# Mutations in a minibinder against TolA

The target was the TolA protein from Nitrobacteraceae.

Target sequence: MMLGLPPELPVEPKDAPRDDGGDAKDSIGAKLPPEVIAELRRRLRSCAKLPAGVAPTDPVRIKLRAVFATDGTLARPPILIEAPPSAKGVAIVKSATSALQACQPYKMLPADKYEEWKVLDLPFTPQDFGGG

Starting binder: SIEEELREELRNLKELYLVLKKEGKDADEEEKKIYKKIYENKKEDVEELAKEVGDEELRKEAESFIKRFEKFLEEIMNQ

The predicted pose of the binder on its target:
């Protein structure tokens, strides 16, 4: 039991809201292999720093759009899709944007499935920032 | 209802306004861009709802607040 780090397979919390936030798997290239998605999340956690003033339990959720080049680098700065109107939301956006830029290239993304990951909408919560 | 949604989105804009009043002058350039993006996204939501709402006083309130917000945002961004 490792703190629920990589959400190991068969377990999908059935009460996850579905529409716009789905937890990790539904808002990220659903046709990518689950192990690729898990590795992507692990990579992002390794680069992400929880901002000062934000607690892991804060109910903050943002969404960034990542646009990738075929080599797994970012083709443009991440695009803000959704954030709450608050200083904590701004802090999480700033840190998540920095993490996305710092951790490129994303070599786990399979070149032969580029159309599945060329554009990914990535949700972030404070727990995604290295929850420990 | 559309009215309830518009009031909620307008409340969220007003909260953002208060945050900017307290922290916007000291925000660095990156934070200012983020605030601006949050505003732009929320403004779009408010404007879409305002076009559909039947309560004309609420619609005018929303449009007026957006104009006030944009003046304030321009002042913050130009510092």
């Amino acid at each position: 039991m490792m703190l629920g780090l990589p959400p190991e397979l068969p377990v999908e919390p059935k009460d996850a809201p579905r529409d716009d936030g789905g937890d990790a798997k539904d808002s990220i290239g659903a046709k990518l292999p689950p192990e690729v998605i898990a590795e992507l999340r692990r990579r992002l956690r390794s680069c992400a720093k929880l901002p000062a003033g934000v607690a892991p339990t804060d109910p903050v959720r943002i969404k960034l759009r990542a646009v990738f080049a075929t080599d797994g680098t970012l083709a443009r700065p991440p695009i803000l899709i959704e954030a709450p109107p608050s200083a904590k939301g701004v802090a999480i956006v700033k840190s998540a944007t920095s993490a996305l830029q710092a951790c490129q290239p994303y070599k786990m993304l399979p070149a032969d499935k580029y159309e599945e990951w060329k554009v990914l909408d990535l949700p972030f919560t404070p727990q995604d920032f290295g929850g420990g | 209802s559309i009215e309830e949604e518009l009031r909620e989105e307008l409340r969220n804009l007003k909260e953002l306004y208060l945050v900017l009043k307290k922290e916007g002058k000291d925000a660095d350039e990156e934070e200012k861009k983020i605030y601006k993006k949050i505003y732009e996204n929320k403004k779009e939501d408010v404007e879409e709802l305002a076009k559909e709402v039947g309560d004309e006083e609420l619609r005018k309130e929303a449009e007026s607040f957006i104009k006030r917000f944009e003046k304030f945002l321009e002042e913050i961004m130009n510092q």

All structures and binding outcomes here were predicted computationally, and none came from an assay.

## The P85 loop and the adjoining target helix

Trial 1 introduced E31->L/I38->M into helix 2 of the starting binder. E31 had packed against target V90 and K94 and formed a salt bridge with K94, while I38 lay against target A83 and P85. With these mutations, predicted affinity fell steeply. No reliable binding mode emerged. Leucine cannot pair with lysine's charge, a plausible cause, although methionine may also have fitted poorly.

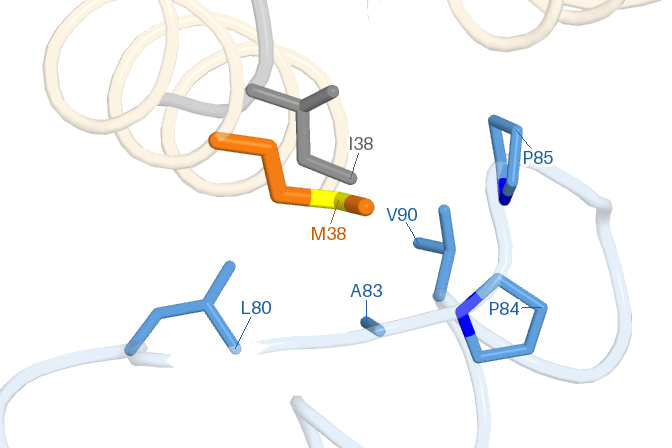
I38->M near target A83, P85 and V90, with the old side chain gray, the new one orange and target residues blue. Here and below, any dashes link polar atoms that lie close in one sampled model; the text goes by what most predictions agree on, which may be fewer bonds.

Trial 2 made V19->A/D45->K. V19, in helix 1, had touched target S86 and A87; D45, in helix 2, had no steady target contact. The predicted consequence for complex formation was a gain, and the variant became the working design. A19 touched only S86, and K45 stayed clear of the target. A smaller side chain may have sat more easily beside the loop, but the charge reversal could also have contributed.

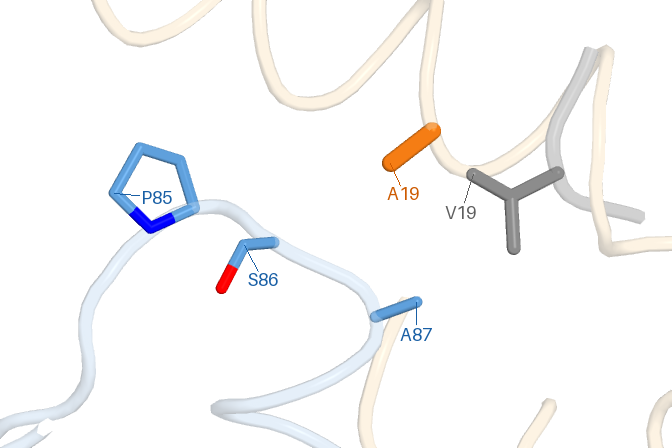
V19->A beside target P85, S86 and A87.

Trial 3 combined E31->K/I34->V. Alongside the E31 salt bridge, I34 had rested on target V90, V93 and K94. The computed verdict was strongly detrimental. V34 kept those partners, but K31 touched V90 and A91 and no longer paired with K94. Binder A19 and K37 also lost their contacts with target S86 and L80. A positive charge probably suited the neighborhood of K94 poorly, and valine offered less nonpolar surface.

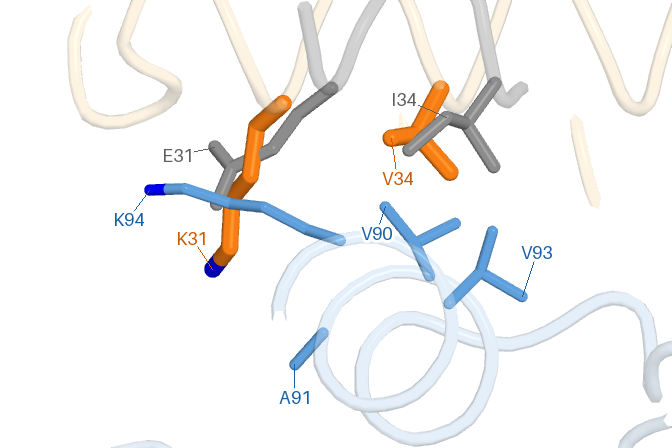
E31->K/I34->V with target V90, A91, V93 and K94.

Trial 4 introduced N12->S/K45->R. N12, in helix 1, had packed against target P85, whereas K45 had no stable partner on the target. Modelled affinity rose, and both mutations entered the working design. S12 only grazed P85 and R45 made no lasting contact, but binder K42 now reached P85. The shorter serine may have let the loop settle closer, though neither mutation was tested alone.

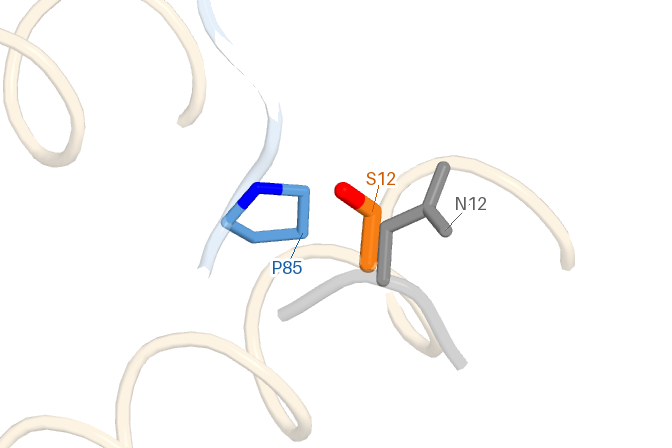
N12->S next to target P85.

## Around target K94

Trial 5 made D28->G/E31->I. Both D28, in the binder loop before helix 2, and E31 had formed salt bridges with target K94. The expected effect on complex formation was a large loss. The binder could not be placed with confidence, plausibly because both acidic partners of the lysine were gone.

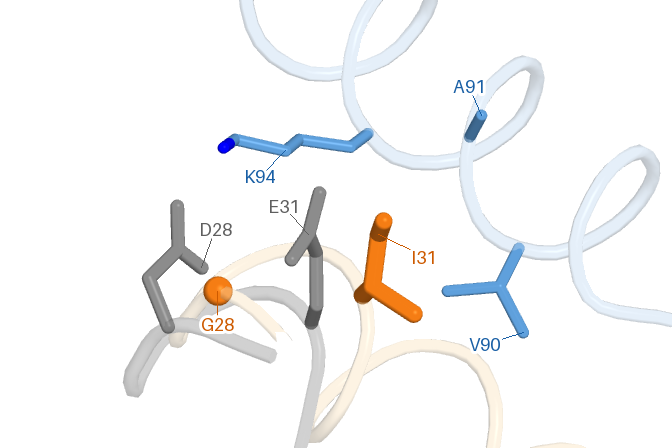
D28->G/E31->I near target V90, A91 and K94, with the variant superposed on the working design's pose.

Trial 6 applied E31->W/I34->L to the two residues that shared target V90 and K94. The variant was judged far inferior in predicted binding. No dependable pose was found. Tryptophan would have put an uncharged, bulky ring in place of the salt bridge, and leucine branches differently from isoleucine; either might have disturbed the fit.

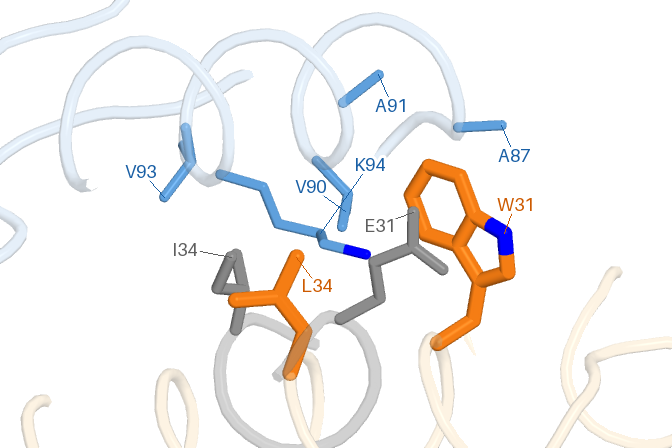
E31->W/I34->L near target V90, V93 and K94.

Trial 7 paired E30->R/I34->L. E30, in helix 2, had packed against target K94, and I34 against V90, V93 and K94. Carrying both, the binder was predicted to lose much of its affinity. Its placement was uncertain even though E31 remained. Arginine may have repelled K94, or the target helix may have favored isoleucine's particular shape.

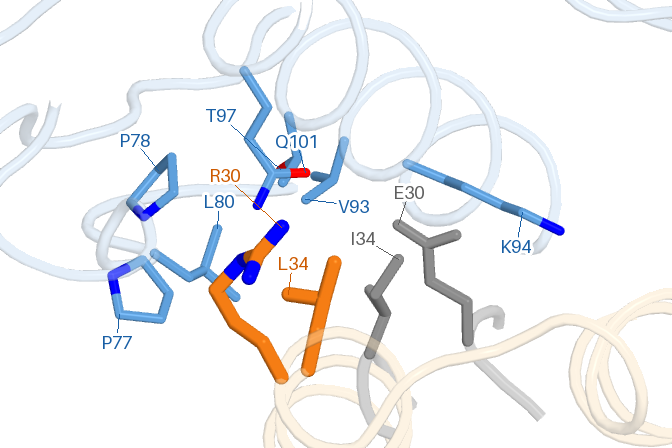
E30->R/I34->L with target L80, V93, K94 and T97.

Trial 8 made E30->W/K37->L. E30 had touched target K94, and K37, further along helix 2, had lain against L80 in a target strand. The modelled consequence for the complex was a loss. W30 contacted target P6, K94, T97 and S98, while L37 met L9 and P10 instead of L80. These nonpolar side chains engaged the target's N-terminal segment, which apparently did not compensate for the original arrangement.

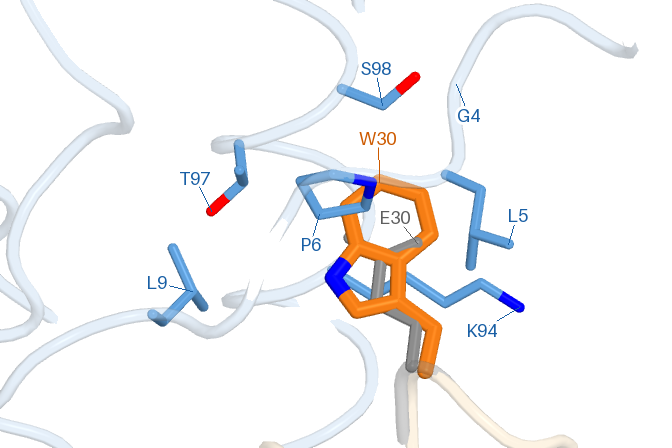
E30->W near target P6, K94, T97 and S98, with the earlier binder superposed on the new pose.

Trial 9 introduced D28->Q/E31->Y, replacing both salt-bridge partners of target K94. The prediction was markedly unfavorable. No credible binding mode resulted. Glutamine and tyrosine can form hydrogen bonds but are neutral, suggesting that polarity alone could not substitute for negative charge.

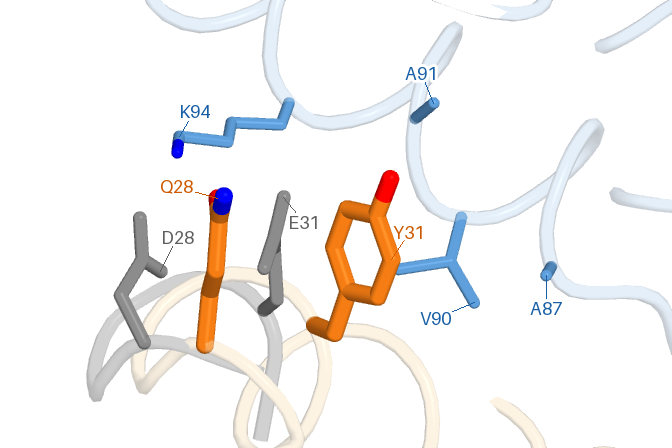
D28->Q/E31->Y near target V90, A91 and K94, with the variant overlaid on the working design's pose.

## Helix 1 and the start of helix 2

Trial 10 made S12->L/E23->V in helix 1. S12 had brushed target P85, and E23 had packed against A87. Computed affinity dropped sharply. L12 packed against P85, but V23 had no steady contact, binder E15 and K42 lost P85, and A19 lost S86. The larger leucine may have pushed the loop away from its other partners, although the lost A87 contact could also have mattered.

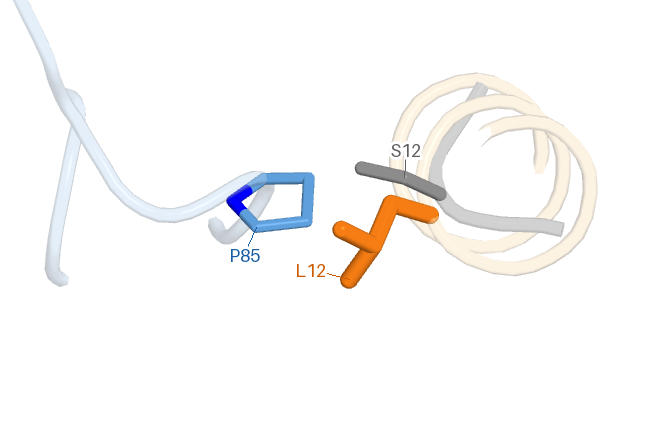
S12->L beside target P85.

Trial 11 combined E30->F/K37->T, at positions that had touched target K94 and L80, respectively. Complex formation was predicted to suffer. F30 packed against K94 and T97, and T37 retained L80, but the pose shifted and binder E15 and E23 lost target P85 and A87. As in trial 8, an aromatic ring at position 30 found extra surface without net benefit, here perhaps at the expense of helix 1.

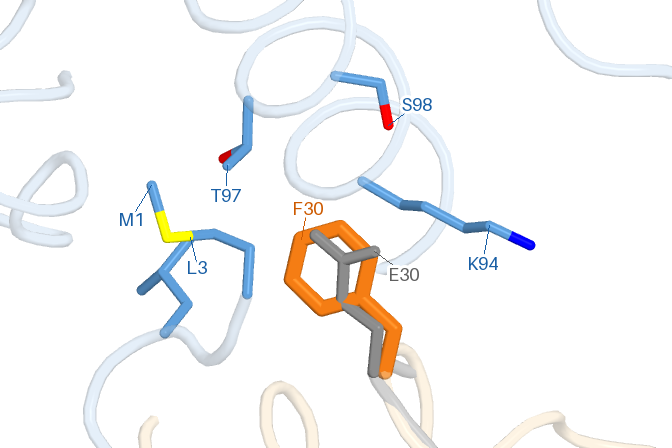
E30->F near target K94, T97 and S98, with the earlier binder overlaid on the new pose.

Trial 12 introduced S12->G/E31->D. S12 had lightly touched target P85; E31 had packed against V90 and K94 while pairing with the latter. The modelled verdict was severely detrimental. G12 still grazed P85, and D31 kept V90 and the salt bridge but stopped packing against K94. Binder E15 and A19 lost the target loop. Glutamate's length may therefore have mattered alongside its charge, though glycine could also have destabilized helix 1.

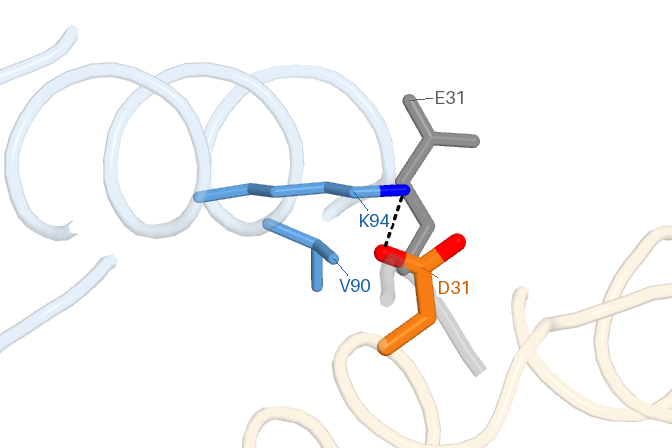
E31->D with target V90 and K94.

Trial 13 made E30->Y/E31->S, replacing the adjacent glutamates that lay against target K94. Expected affinity was much lower with this pair. The prediction yielded no trustworthy pose. Two negative charges had gone, and serine was probably too short to cover target V90 as E31 had.

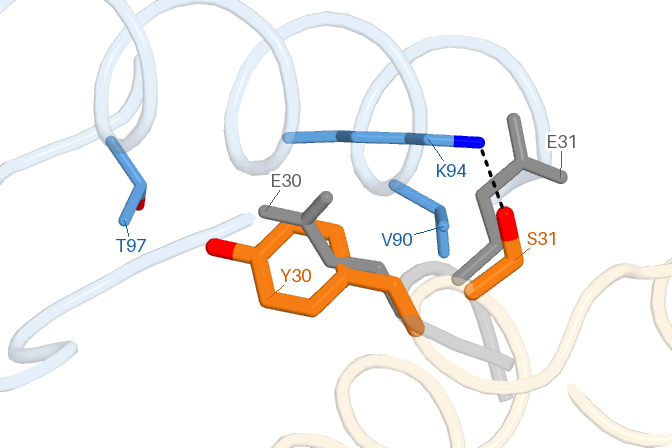
E30->Y/E31->S near target V90, K94 and T97.

Trial 14 applied E30->S/E31->F to the same glutamates beside target K94. The computed effect on the complex was a heavy loss. Again the binder had no well-defined placement. Reversing the small and aromatic positions still left D28 without its acidic neighbors, consistent with a need for charge at position 31.

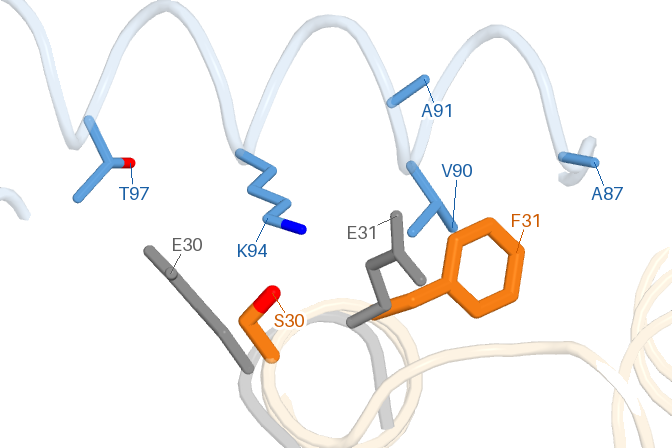
E30->S/E31->F near target V90, K94 and T97, with the variant superposed on the working design's pose.

## Helix 2 between target V90 and the L80 strand

Trial 15 introduced I34->P/I38->V. I34 had packed against target V90, V93 and K94, and I38, in the working design, against L80 and A83. Predicted binding was rated far poorer. No convincing pose remained. Proline lacks the backbone hydrogen needed within a helix and probably distorted helix 2, obscuring any effect of the valine.

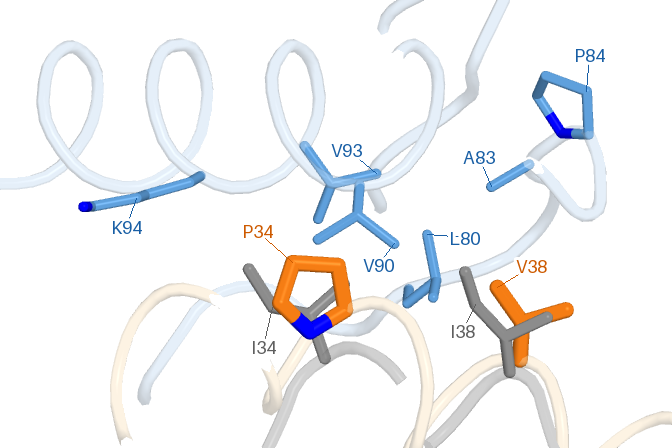
I34->P/I38->V near target L80, A83, V90 and V93, with the variant overlaid on the working design's pose.

Trial 16 made E15->K/N41->I. E15, in helix 1, had touched target P85, and N41, in helix 2, had hydrogen-bonded to the backbone of target L80. Affinity was predicted to increase, and the variant became the working design. K15 kept P85, while I41 packed against L80 and I81; binder E23 and K37 lost their packing against A87 and L80. Covering the strand's hydrophobic side chains plausibly outweighed the hydrogen bond, although the lysine's share was not isolated.

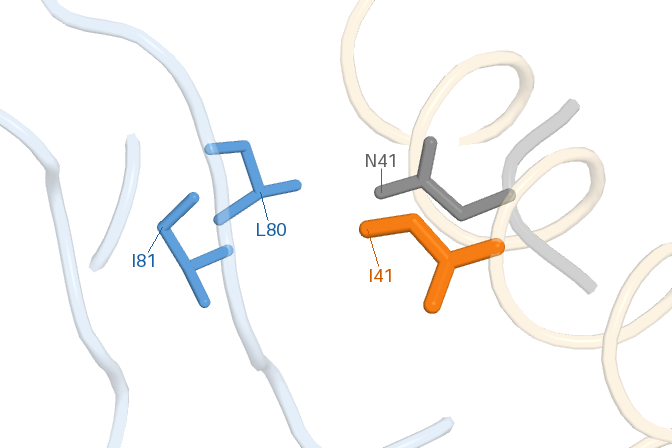
N41->I with target L80 and I81.

Trial 17 paired E23->D/Y35->M. E23 had by then only skimmed target A87, while Y35, in helix 2, packed against V90. The modelled outcome for complex formation was a substantial loss. D23 had no steady contact and M35 still touched V90. Binder I38 gained target P85, but K15 and A19 lost P85 and S86. Flexible methionine may have supported the interface less well than the tyrosine ring.

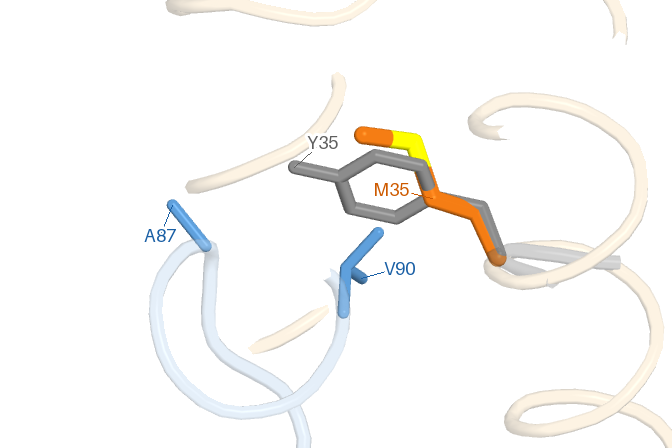
Y35->M beside target A87 and V90.

Trial 18 introduced I34->T/I38->V. I34 had covered target V90, V93 and K94, and I38 had touched A83. The computed verdict was strongly adverse. T34 kept the same partners, and V38 reached L80, A83, P85 and V90. Binder S12 and L16 gained packing against target P85 and S86, respectively, but K15 and A19 lost the loop and E31 lost V90. Shorter side chains may have reseated the binder, with threonine's hydroxyl ill suited to the valine surface.

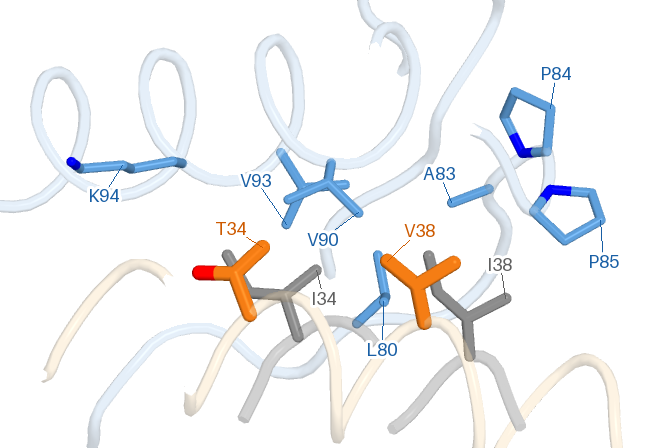
I34->T/I38->V with target L80, A83, P85, V90, V93 and K94.

## The interface as a whole

The best design came from trial 16 and carried N12->S/E15->K/V19->A/N41->I/D45->R relative to the start. Its predicted binding was far better than the starting binder's, and its interface was modelled with confidence.

Final binder: SIEEELREELRSLKKLYLALKKEGKDADEEEKKIYKKIYEIKKERVEELAKEVGDEELRKEAESFIKRFEKFLEEIMNQ

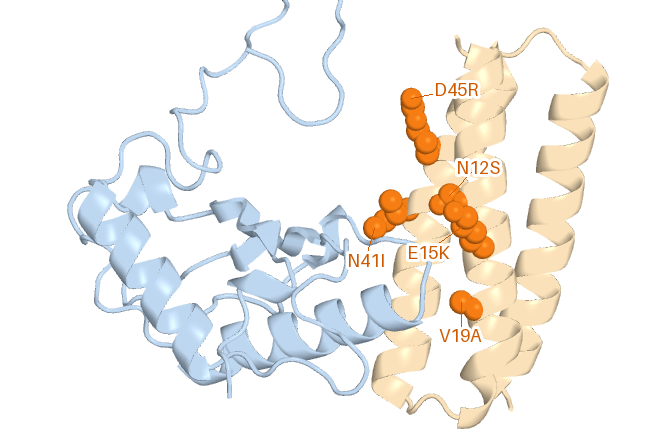
The whole final complex, with the target pale blue, the binder pale orange and side chains that differ from the start as orange spheres.

The predictions favored acidic residues around target K94: salt bridges from binder D28 and E31, with E30 packed alongside. They also favored a nonpolar face on helix 2, with I34 on target V90 and V93, Y35 on V90, I38 on A83 and I41 on L80 and I81. At the target loop, binder K15, L16 and K42 lay against P85 and A19 against S86, and the small residues serine and alanine at positions 12 and 19 accompanied predicted gains.

The predictions disfavored every variant that replaced E31, even with aspartate, and every one that replaced I34 or I38, even with a similar hydrophobic residue. Aromatic residues at position 30, and changes that drew K15 and A19 off the loop, also accompanied losses. Because mutations always came in pairs, these preferences remained inferences, best supported at positions 31 and 34.